# Substitutions in a nanobody designed against MsrB

The target is peptide methionine sulfoxide reductase MsrB.

Target sequence: MSDETASKVQKSDQEWREQLTPEQYQVTRCGGTERAFTGPYWDNKKPGRYYCIGCGKLLFDSETKYDSGSGWPSFWAPVEQDAVSLAEDTSYGMHRIEVRCADCEAHLGHVFNDGPQPTGLRYCMNGTALSFEERDE

Starting nanobody, numbered sequentially along the chain: QVQLQESGGGLVQAGGSLRLSCAASGTSSSLGYMGWYRQAPGKERELVAGIFIDGETIYADSVKSRFTISRDNAKNTVYLQMNSLKPEDTAVYYCAALLGVTDEDSYWGQGTQVTVSS

This is the structural model for those sequences.
């Protein structure tokens, strides 16, 4: 039986509460989901890169972002597979696959099989869990 | 599971009006969000209007003064009143819903054609 590897970024709950807004903390550390259409980036079409709000890890690039119509920013792939980690989530009577930041284990959102080619995946992320850096033209 | 059925589309002259309806079935719960989206040939699907179970609404800027979304929670039905229609409003209009406002699974109707002639 192999031991689980600790994440690269570890902070106390108090340290996270001091760094994060209440909304960011509720999403990233408590597993919350922002209300559809109320968070940032669901309608952002600017080219750029998306980082974990907690630890600053690069997670997604606008090149994989698409309009899913769901009210959350959606991507068909992360920048690389090990940027995120996946876990089963059976909360609320649902069976979903949770997506976490690989470095700080921030809850980011869920991944679904209803996405576009080439992956067929929809990484449905809470915009509150992300920061965006617009790319220079 | 949740099934959405649009109605009310058709052909109308510019400046005219149409009212779209979308009825949800397959659930006893009131839906947390219902909305209208449209897709014209060669364009991406775009949000037109949405309404939450608490009555809050959102609108695309292009329709804000001309379209009105409303819902009847007892019937699980959403309506889109479209006034002052323009040829650029021509599209297939889709109804979409979320069971809860934080439920990332979405449900979609088959779409209804709206054609606005000049």
């Amino acid at each position: 039986m192999s031991d689980e590897t600790a994440s690269k970024v570890q902070k106390s709950d108090q340290e996270w509460r001091e760094q994060l807004t209440p909304e960011q903390y509720q999403v990233t550390r408590c597993g919350g989901t922002e209300r559809a259409f109320t968070g940032p980036y669901w309608d952002n079409k600017k080219p750029g890169r998306y980082y974990c709000i907690g630890c600053g890890k690069l997670l997604f690039d606008s090149e994989t972002k698409y309009d899913s119509g769901s009210g959350w920013p959606s991507f068909w792939a992360p920048v690389e597979q090990d940027a995120v980690s996946l876990a089963e989530d059976t909360s609320y009577g649902m069976h979903r696959i949770e997506v976490r930041c690989a470095d700080c284990e921030a809850h980011l959102g869920h991944v679904f099989n209803d996405g576009p080619q080439p992956t067929g995946l929809r990484y449905c992320m809470n915009g509150t869990a992300l920061s965006f850096e617009e790319r220079d033209e | 599971q949740v099934q959405l059925q649009e109605s009310g589309g058709g052909l109308v002259q510019a400046g005219g009006s149409l009212r779209l309806s979308c009825a949800a079935s397959g659930t006893s719960s009131s839906l947390g969000y219902m909305g209208w989206y449209r897709q014209a040939p060669g364009k991406e699907r775009e949000l037109v209007a949405g309404i939450f179970i608490d009555g809050e609404t959102i609108y695309a800027d292009s329709v804000k003064s001309r379209f009105t979304i409303s819902r009847d929670n007892a019937k699980n039905t959403v309506y889109l009143q479209m006034n002052s229609l323009k040829p650029e409003d021509t599209a297939v209009y889709y109804c979409a819903a979320l069971l809860g406002v934080t439920d990332e699974d979405s449900y979609w109707g088959q779409g209804t054609q709206v054609t606005v002639s000049s």

All structures and changes in binding described here come from computation, not experiment.

## CDR1 and the CDR3 loop

The first design is Y33L+T102H+D103R+D105Y. The original binder residues rest against target Phe37, Thr33, Met94 and Phe112, respectively. Relative to the starting nanobody, the combination sharply lowers predicted affinity. No reliable bound arrangement emerges, so the loss cannot be traced to one substitution.

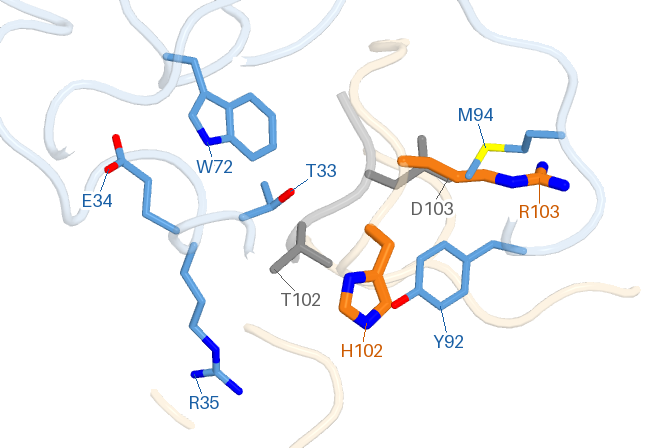
T102H and D103R near target Thr33, Arg35 and Met94, with old side chains in gray, new ones in orange and target residues in blue. Dashes in these pictures mark polar contacts in a single prediction; only those that persist from model to model count as bonds in the text.

L98R replaces a CDR3 leucine lying against target Trp72. It is predicted to be strongly affinity-enhancing and becomes the template, the best design so far and the basis for further substitutions. The arginine lies along target Ser70 and hydrogen-bonds to its backbone. This polar anchor may explain the gain, although the backbone hydrogen bond between binder Val101 and target Ala36 is lost.

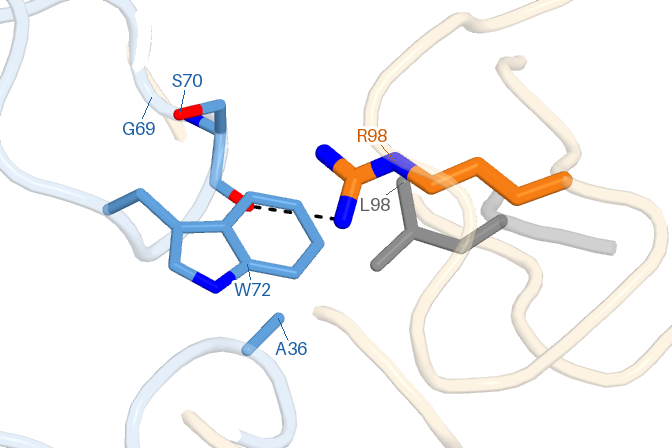
L98R beside target Gly69, Ser70 and Trp72.

S106I changes a CDR3 serine with no persistent target contact. The edited binder is expected to bind far less strongly, and the template stands. The isoleucine finds no partner either, while binder Glu104 loses touch with target Thr33, suggesting an indirect effect on the loop.

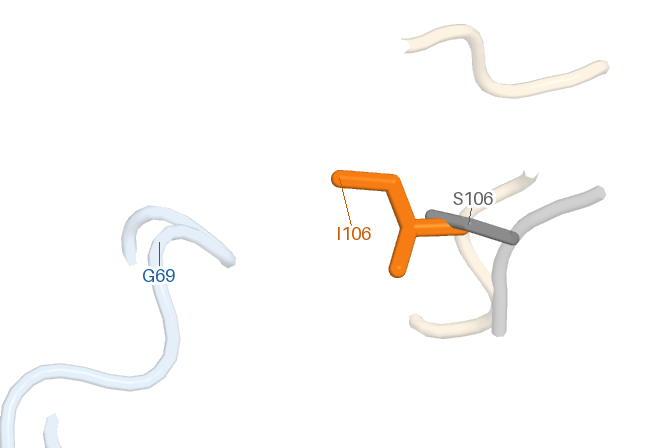
S106I near target Gly69.

E104M+D105S removes two CDR3 acids. Binder Glu104 sits among target Thr33, Trp72, His110, Phe112 and Cys124, with a salt bridge to Arg96 and hydrogen bonds to His110 and Arg122. Binder Asp105 touches target Phe112, close to the like-charged Asp114. The pair helps predicted binding and joins the template. Methionine gives up target Arg96 and His110 but keeps the other contacts, and serine still meets target Phe112. A better match to this largely nonpolar pocket, relief of charge repulsion, or both could be responsible.

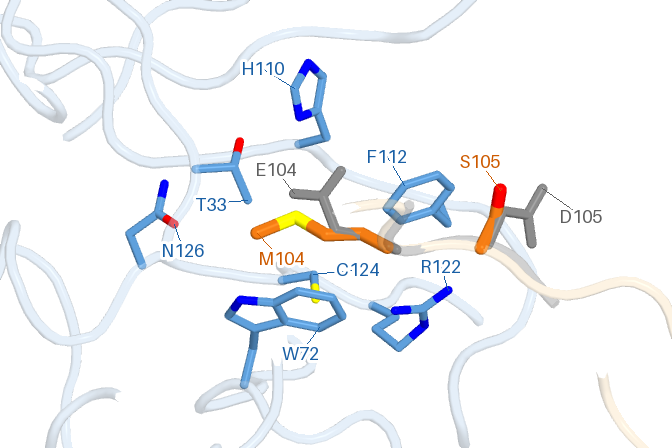
E104M and D105S among target Thr33, Trp72, His110, Phe112 and Cys124.

## Target Phe37 and the pocket around Cys124

Y33H alters the CDR1 tyrosine that leans on target Phe37. Set against the template, its computed binding is inferior. Histidine makes no lasting contact, probably because its smaller, more polar ring is a poorer partner for phenylalanine.

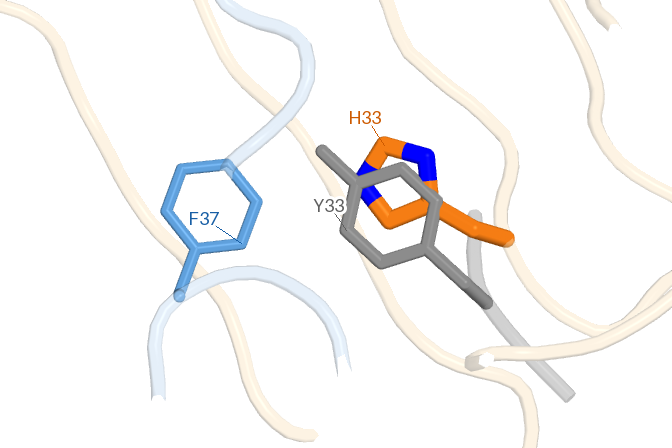
Y33H next to target Phe37.

M104L exchanges the binder methionine held by target Thr33, Trp72, Phe112 and Cys124. It greatly lowers predicted affinity, and the complex has no dependable model. Both glutamate and methionine are accommodated here, so the pocket may need a long, flexible side chain, whereas leucine branches closer to the backbone.

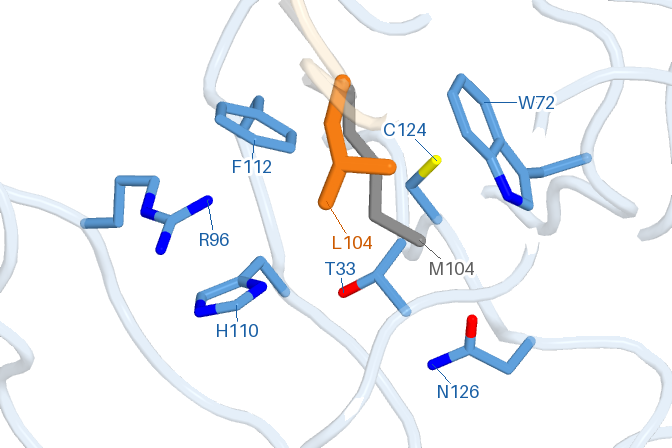
M104L among target Thr33, Trp72, His110, Phe112 and Cys124.

F52R+D54W+I58T+M104F changes the same methionine together with CDR2. There, binder Phe52 covers target Arg35, Ala36 and Phe37, binder Asp54 pairs with target Arg35, and binder Ile58 touches target Phe37 and Trp42. The combination is modelled as severely affinity-reducing, again without a credible docking geometry. A rigid ring in the pocket and a positive charge near target Arg35 are possible causes, though neither is isolated.

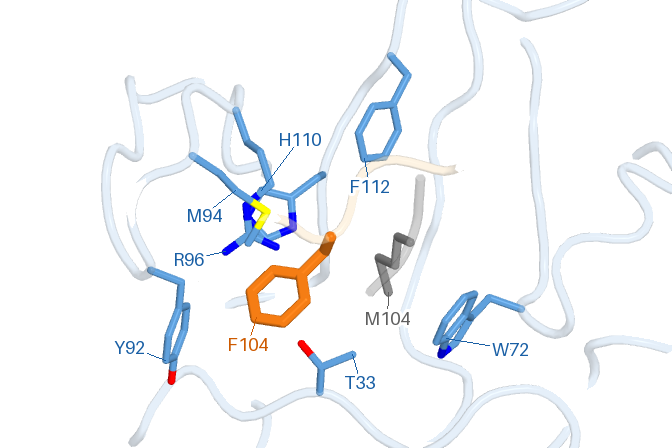
M104F, overlaid on the template's pose, among target Thr33, Trp72, Arg96, His110 and Phe112.

## CDR3 near target Ala36 and Ser70

In R98L+L99R+V101S+S106I, binder Arg98 starts out bonded to the backbone of target Ser70, and binder Val101 touches target Arg35 and bonds to the Ala36 backbone. Binder Leu99 and Ser106 have no regular partners. This design is expected to bind more strongly and becomes the template. Leu98 returns to target Trp72, Ser101 keeps the backbone bond, Arg99 remains free, and Ile106 now rests on target Gly69 and Ser70. S106I was unfavorable alone, so its effect appears to depend on its neighbors. Removing Arg98 may leave it room at target Ser70.

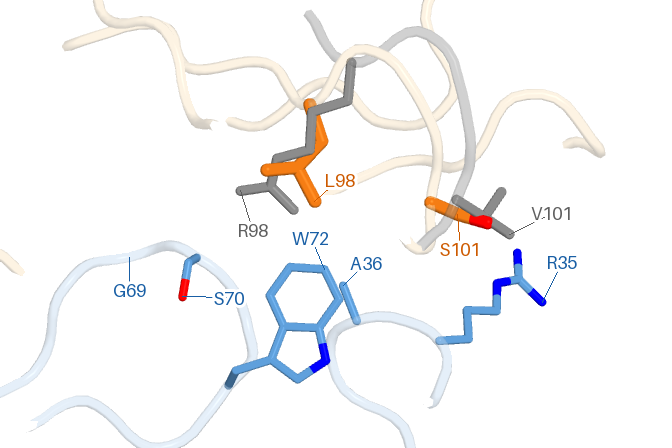
R98L and V101S near target Arg35, Ala36, Ser70 and Trp72.

I58L+L98K+S101E+S105N replaces binder residues that respectively touch target Phe37, touch Trp72, bond to the Ala36 backbone, and graze Phe112 and Arg122. Together, the substitutions hinder predicted binding. Lys98 nevertheless hydrogen-bonds to target Ser70, Glu101 forms a salt bridge with target Arg35, and Leu58 and Asn105 meet target Phe37 and Phe112. These contacts do not explain the decline.

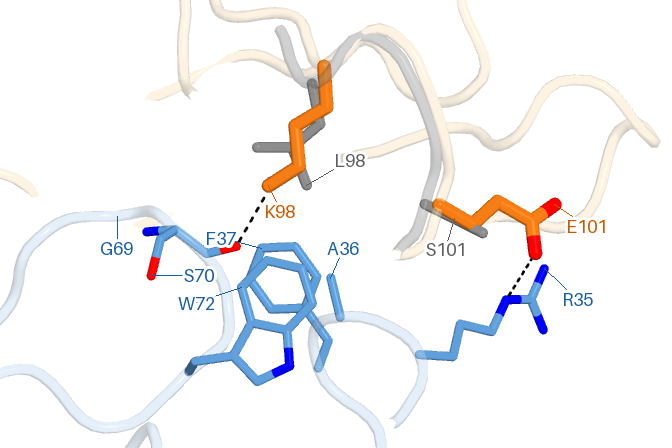
L98K and S101E near target Arg35, Ala36, Ser70 and Trp72.

Y33F+S101G removes the hydroxyl from the binder tyrosine on target Phe37 and the side chain from the binder serine bonded to target Ala36. Compared with the template, modelled binding is inferior. Both contacts survive, so the cost may lie in the missing hydroxyls or in glycine's added flexibility.

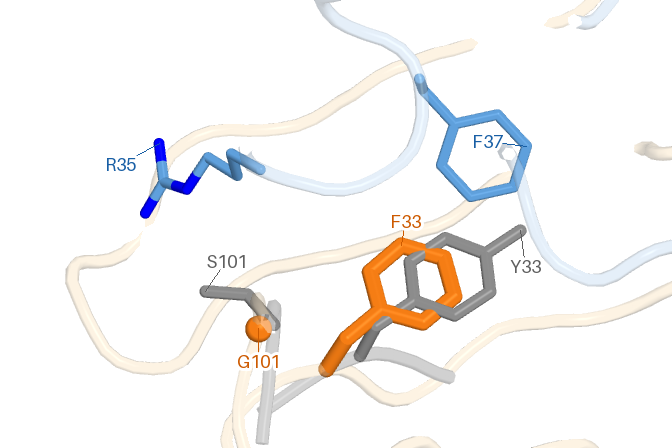
Y33F and S101G near target Arg35 and Phe37.

## CDR2 and CDR3 around target Arg35

F52E puts an acid in place of the CDR2 ring lying against target Arg35. It lowers predicted affinity by a wide margin. The glutamate forms a salt bridge with that arginine, but binder Glu56 loses its own, and binder Ile58 shifts from target Phe37 to Trp42. The new ion pair seems merely to displace an existing one while sacrificing aromatic packing.

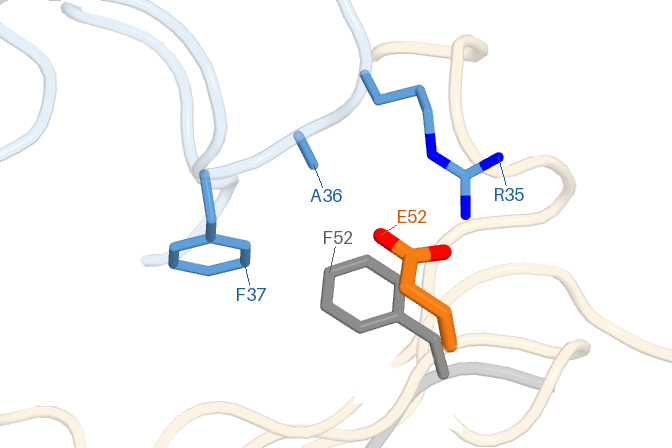
F52E beside target Arg35, Ala36 and Phe37.

G100S adds a side chain at a CDR3 position with no sustained target contact. It is computed to be affinity-enhancing and is carried into the template. The serine also stays clear of the target, so contacts do not account for the gain. It may restrict the loop to shapes suited to binding.

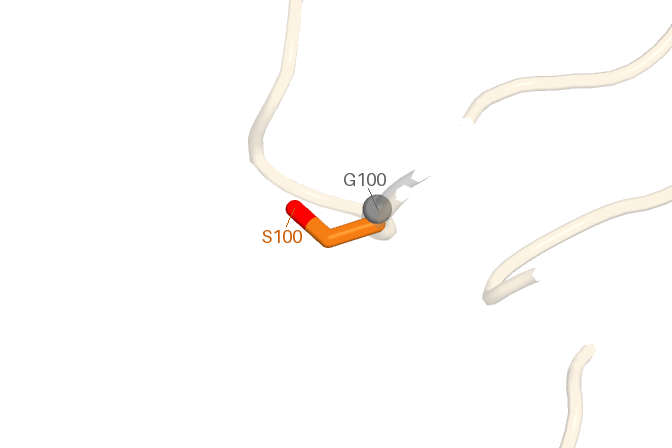
G100S, with no target residue close enough to be drawn.

L98M+R99S+S101E+S105N changes binder Leu98 on target Trp72, the unengaged binder Arg99, binder Ser101 at target Ala36, and binder Ser105 at the edge of target Phe112 and Arg122. The design is expected to bind less strongly. Met98 keeps its partner, Glu101 again pairs with target Arg35, and Asn105 meets target Phe112. However, binder Met104 loses a contact with target Met125, hinting at a poorer fit in the pocket.

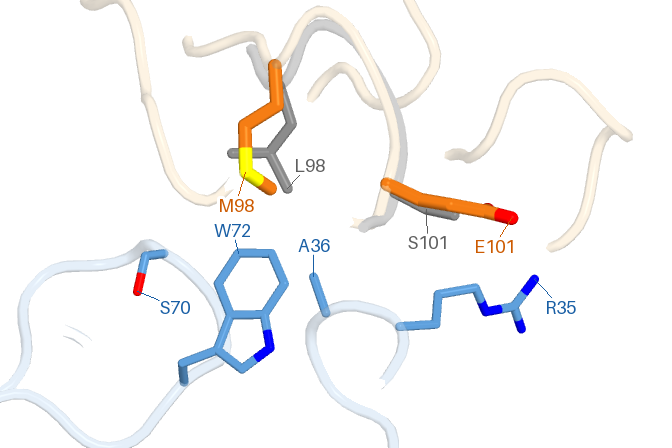
L98M and S101E near target Arg35, Ala36, Ser70 and Trp72.

Y33R+I58M+S101A+I106P replaces binder Tyr33 and Ile58, both on target Phe37, along with the binder residues at target Ala36 and Ser70. The set hinders modelled binding. Each position retains its contact and the framework gains some, but binder Met104 parts from target Gly109, Met125 and Asn126. Looser seating of the methionine may outweigh the additions.

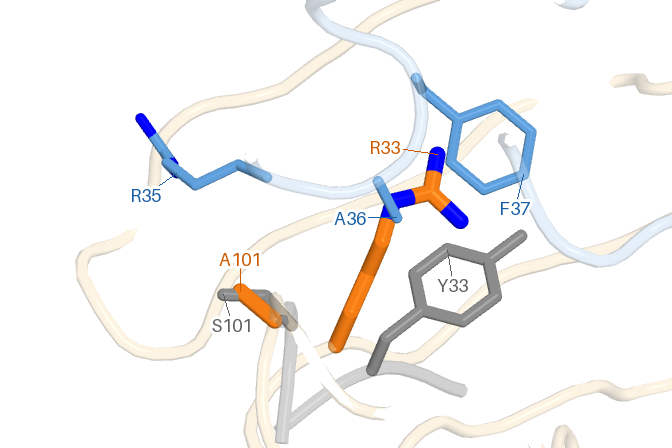
Y33R and S101A near target Arg35, Ala36 and Phe37.

## CDR3 on either side of residue 104

T102P alters the binder threonine that rests on target Thr33. Against the template, predicted binding is far inferior. The proline's backbone hydrogen-bonds to target Arg96, but the Thr33 contact and the neighboring bond to target Ala36 disappear. Binder Met104 also leaves target Gly109 and Met125. Proline's constrained backbone probably reshapes the loop.

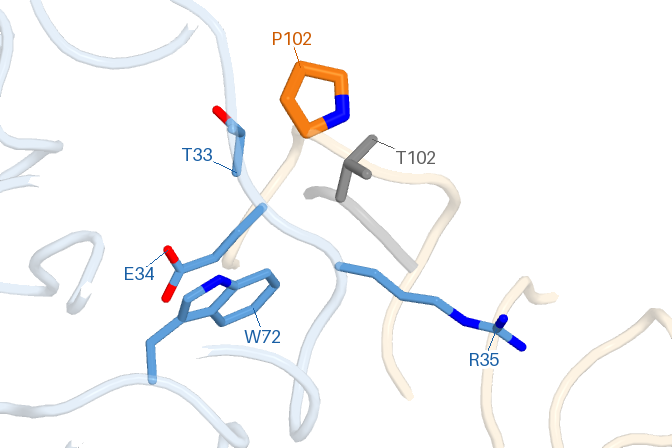
T102P near target Thr33, Glu34, Arg35 and Trp72.

Y33L+I106E changes the binder residues on target Phe37 and Ser70. It substantially lowers computed affinity. Leu33 still reaches target Phe37, while Glu106 hydrogen-bonds to the target Ser70 backbone and pairs with target Arg122, but also approaches target Asp114. Charge repulsion, loss of the aromatic ring, or both may be to blame.

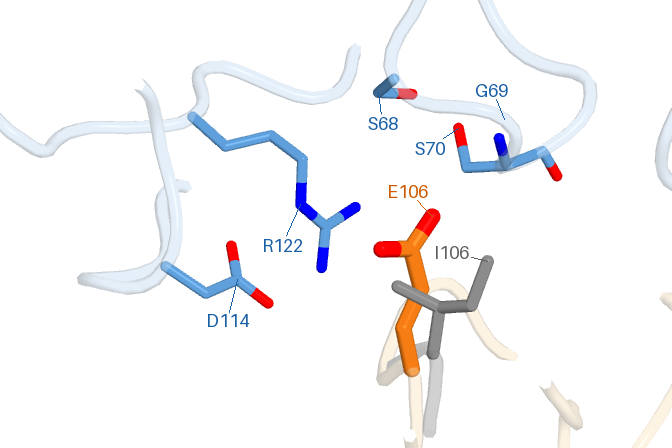
I106E among target Ser70, Asp114 and Arg122.

I58L+L98S+S101A+S105E replaces the binder residues that touch target Phe37 and Trp72, bond to Ala36, and brush Phe112 and Arg122. The combination is predicted to be affinity-reducing. Leu58 and Ala101 keep their contacts, Ala101 adds target Arg35, and Glu105 meets target Phe112. Ser98 no longer reaches target Trp72, a plausible but unisolated cause.

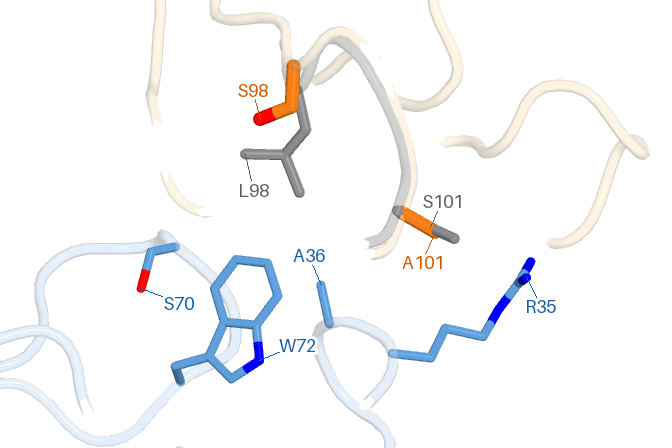
L98S and S101A near target Arg35, Ala36, Ser70 and Trp72.

## The interface as a whole

The best design carries L99R+G100S+V101S+E104M+D105S+S106I. It is predicted to bind far better than the starting nanobody, with a confidently modelled interface.

Its sequence: QVQLQESGGGLVQAGGSLRLSCAASGTSSSLGYMGWYRQAPGKERELVAGIFIDGETIYADSVKSRFTISRDNAKNTVYLQMNSLKPEDTAVYYCAALRSSTDMSIYWGQGTQVTVSS

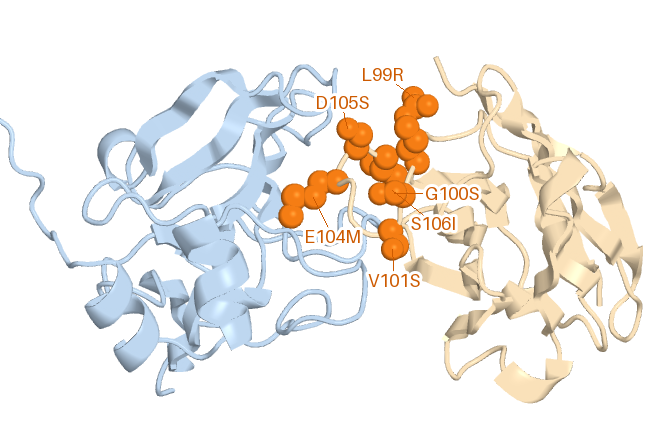
The final complex, with the target in pale blue, the binder in pale orange and side chains that differ from the start as orange spheres.

The predictions favor a flexible, unbranched, nonpolar side chain at binder position 104, where methionine reaches the pocket lined by target Thr33, Trp72, Phe112 and Cys124 and bonds through its backbone to target Arg122. Around it, they favor binder Thr102 on target Thr33, Ser101 bonded to the target Ala36 backbone, and serines at binder positions 100 and 105. Binder Leu98 on target Trp72 and Ile106 on target Ser70 are favored as part of a combination, since with Ser106 and the earlier loop, arginine at 98 scores much better than leucine. Outside CDR3, binder Tyr33 and Ile58 cover target Phe37, framework Tyr37 hydrogen-bonds to the target Gly69 backbone, and phenylalanine is preferred at binder position 52.

The predictions disfavor leucine at binder position 104, proline at 102, histidine at 33 and glutamate at 52. More tentatively, they argue against acids near target Asp114. New salt bridges to target Arg35 or Arg122 appear only in designs with weaker predicted binding, so preserving the nonpolar packing and the shape of CDR3 appears more valuable than adding charge pairs.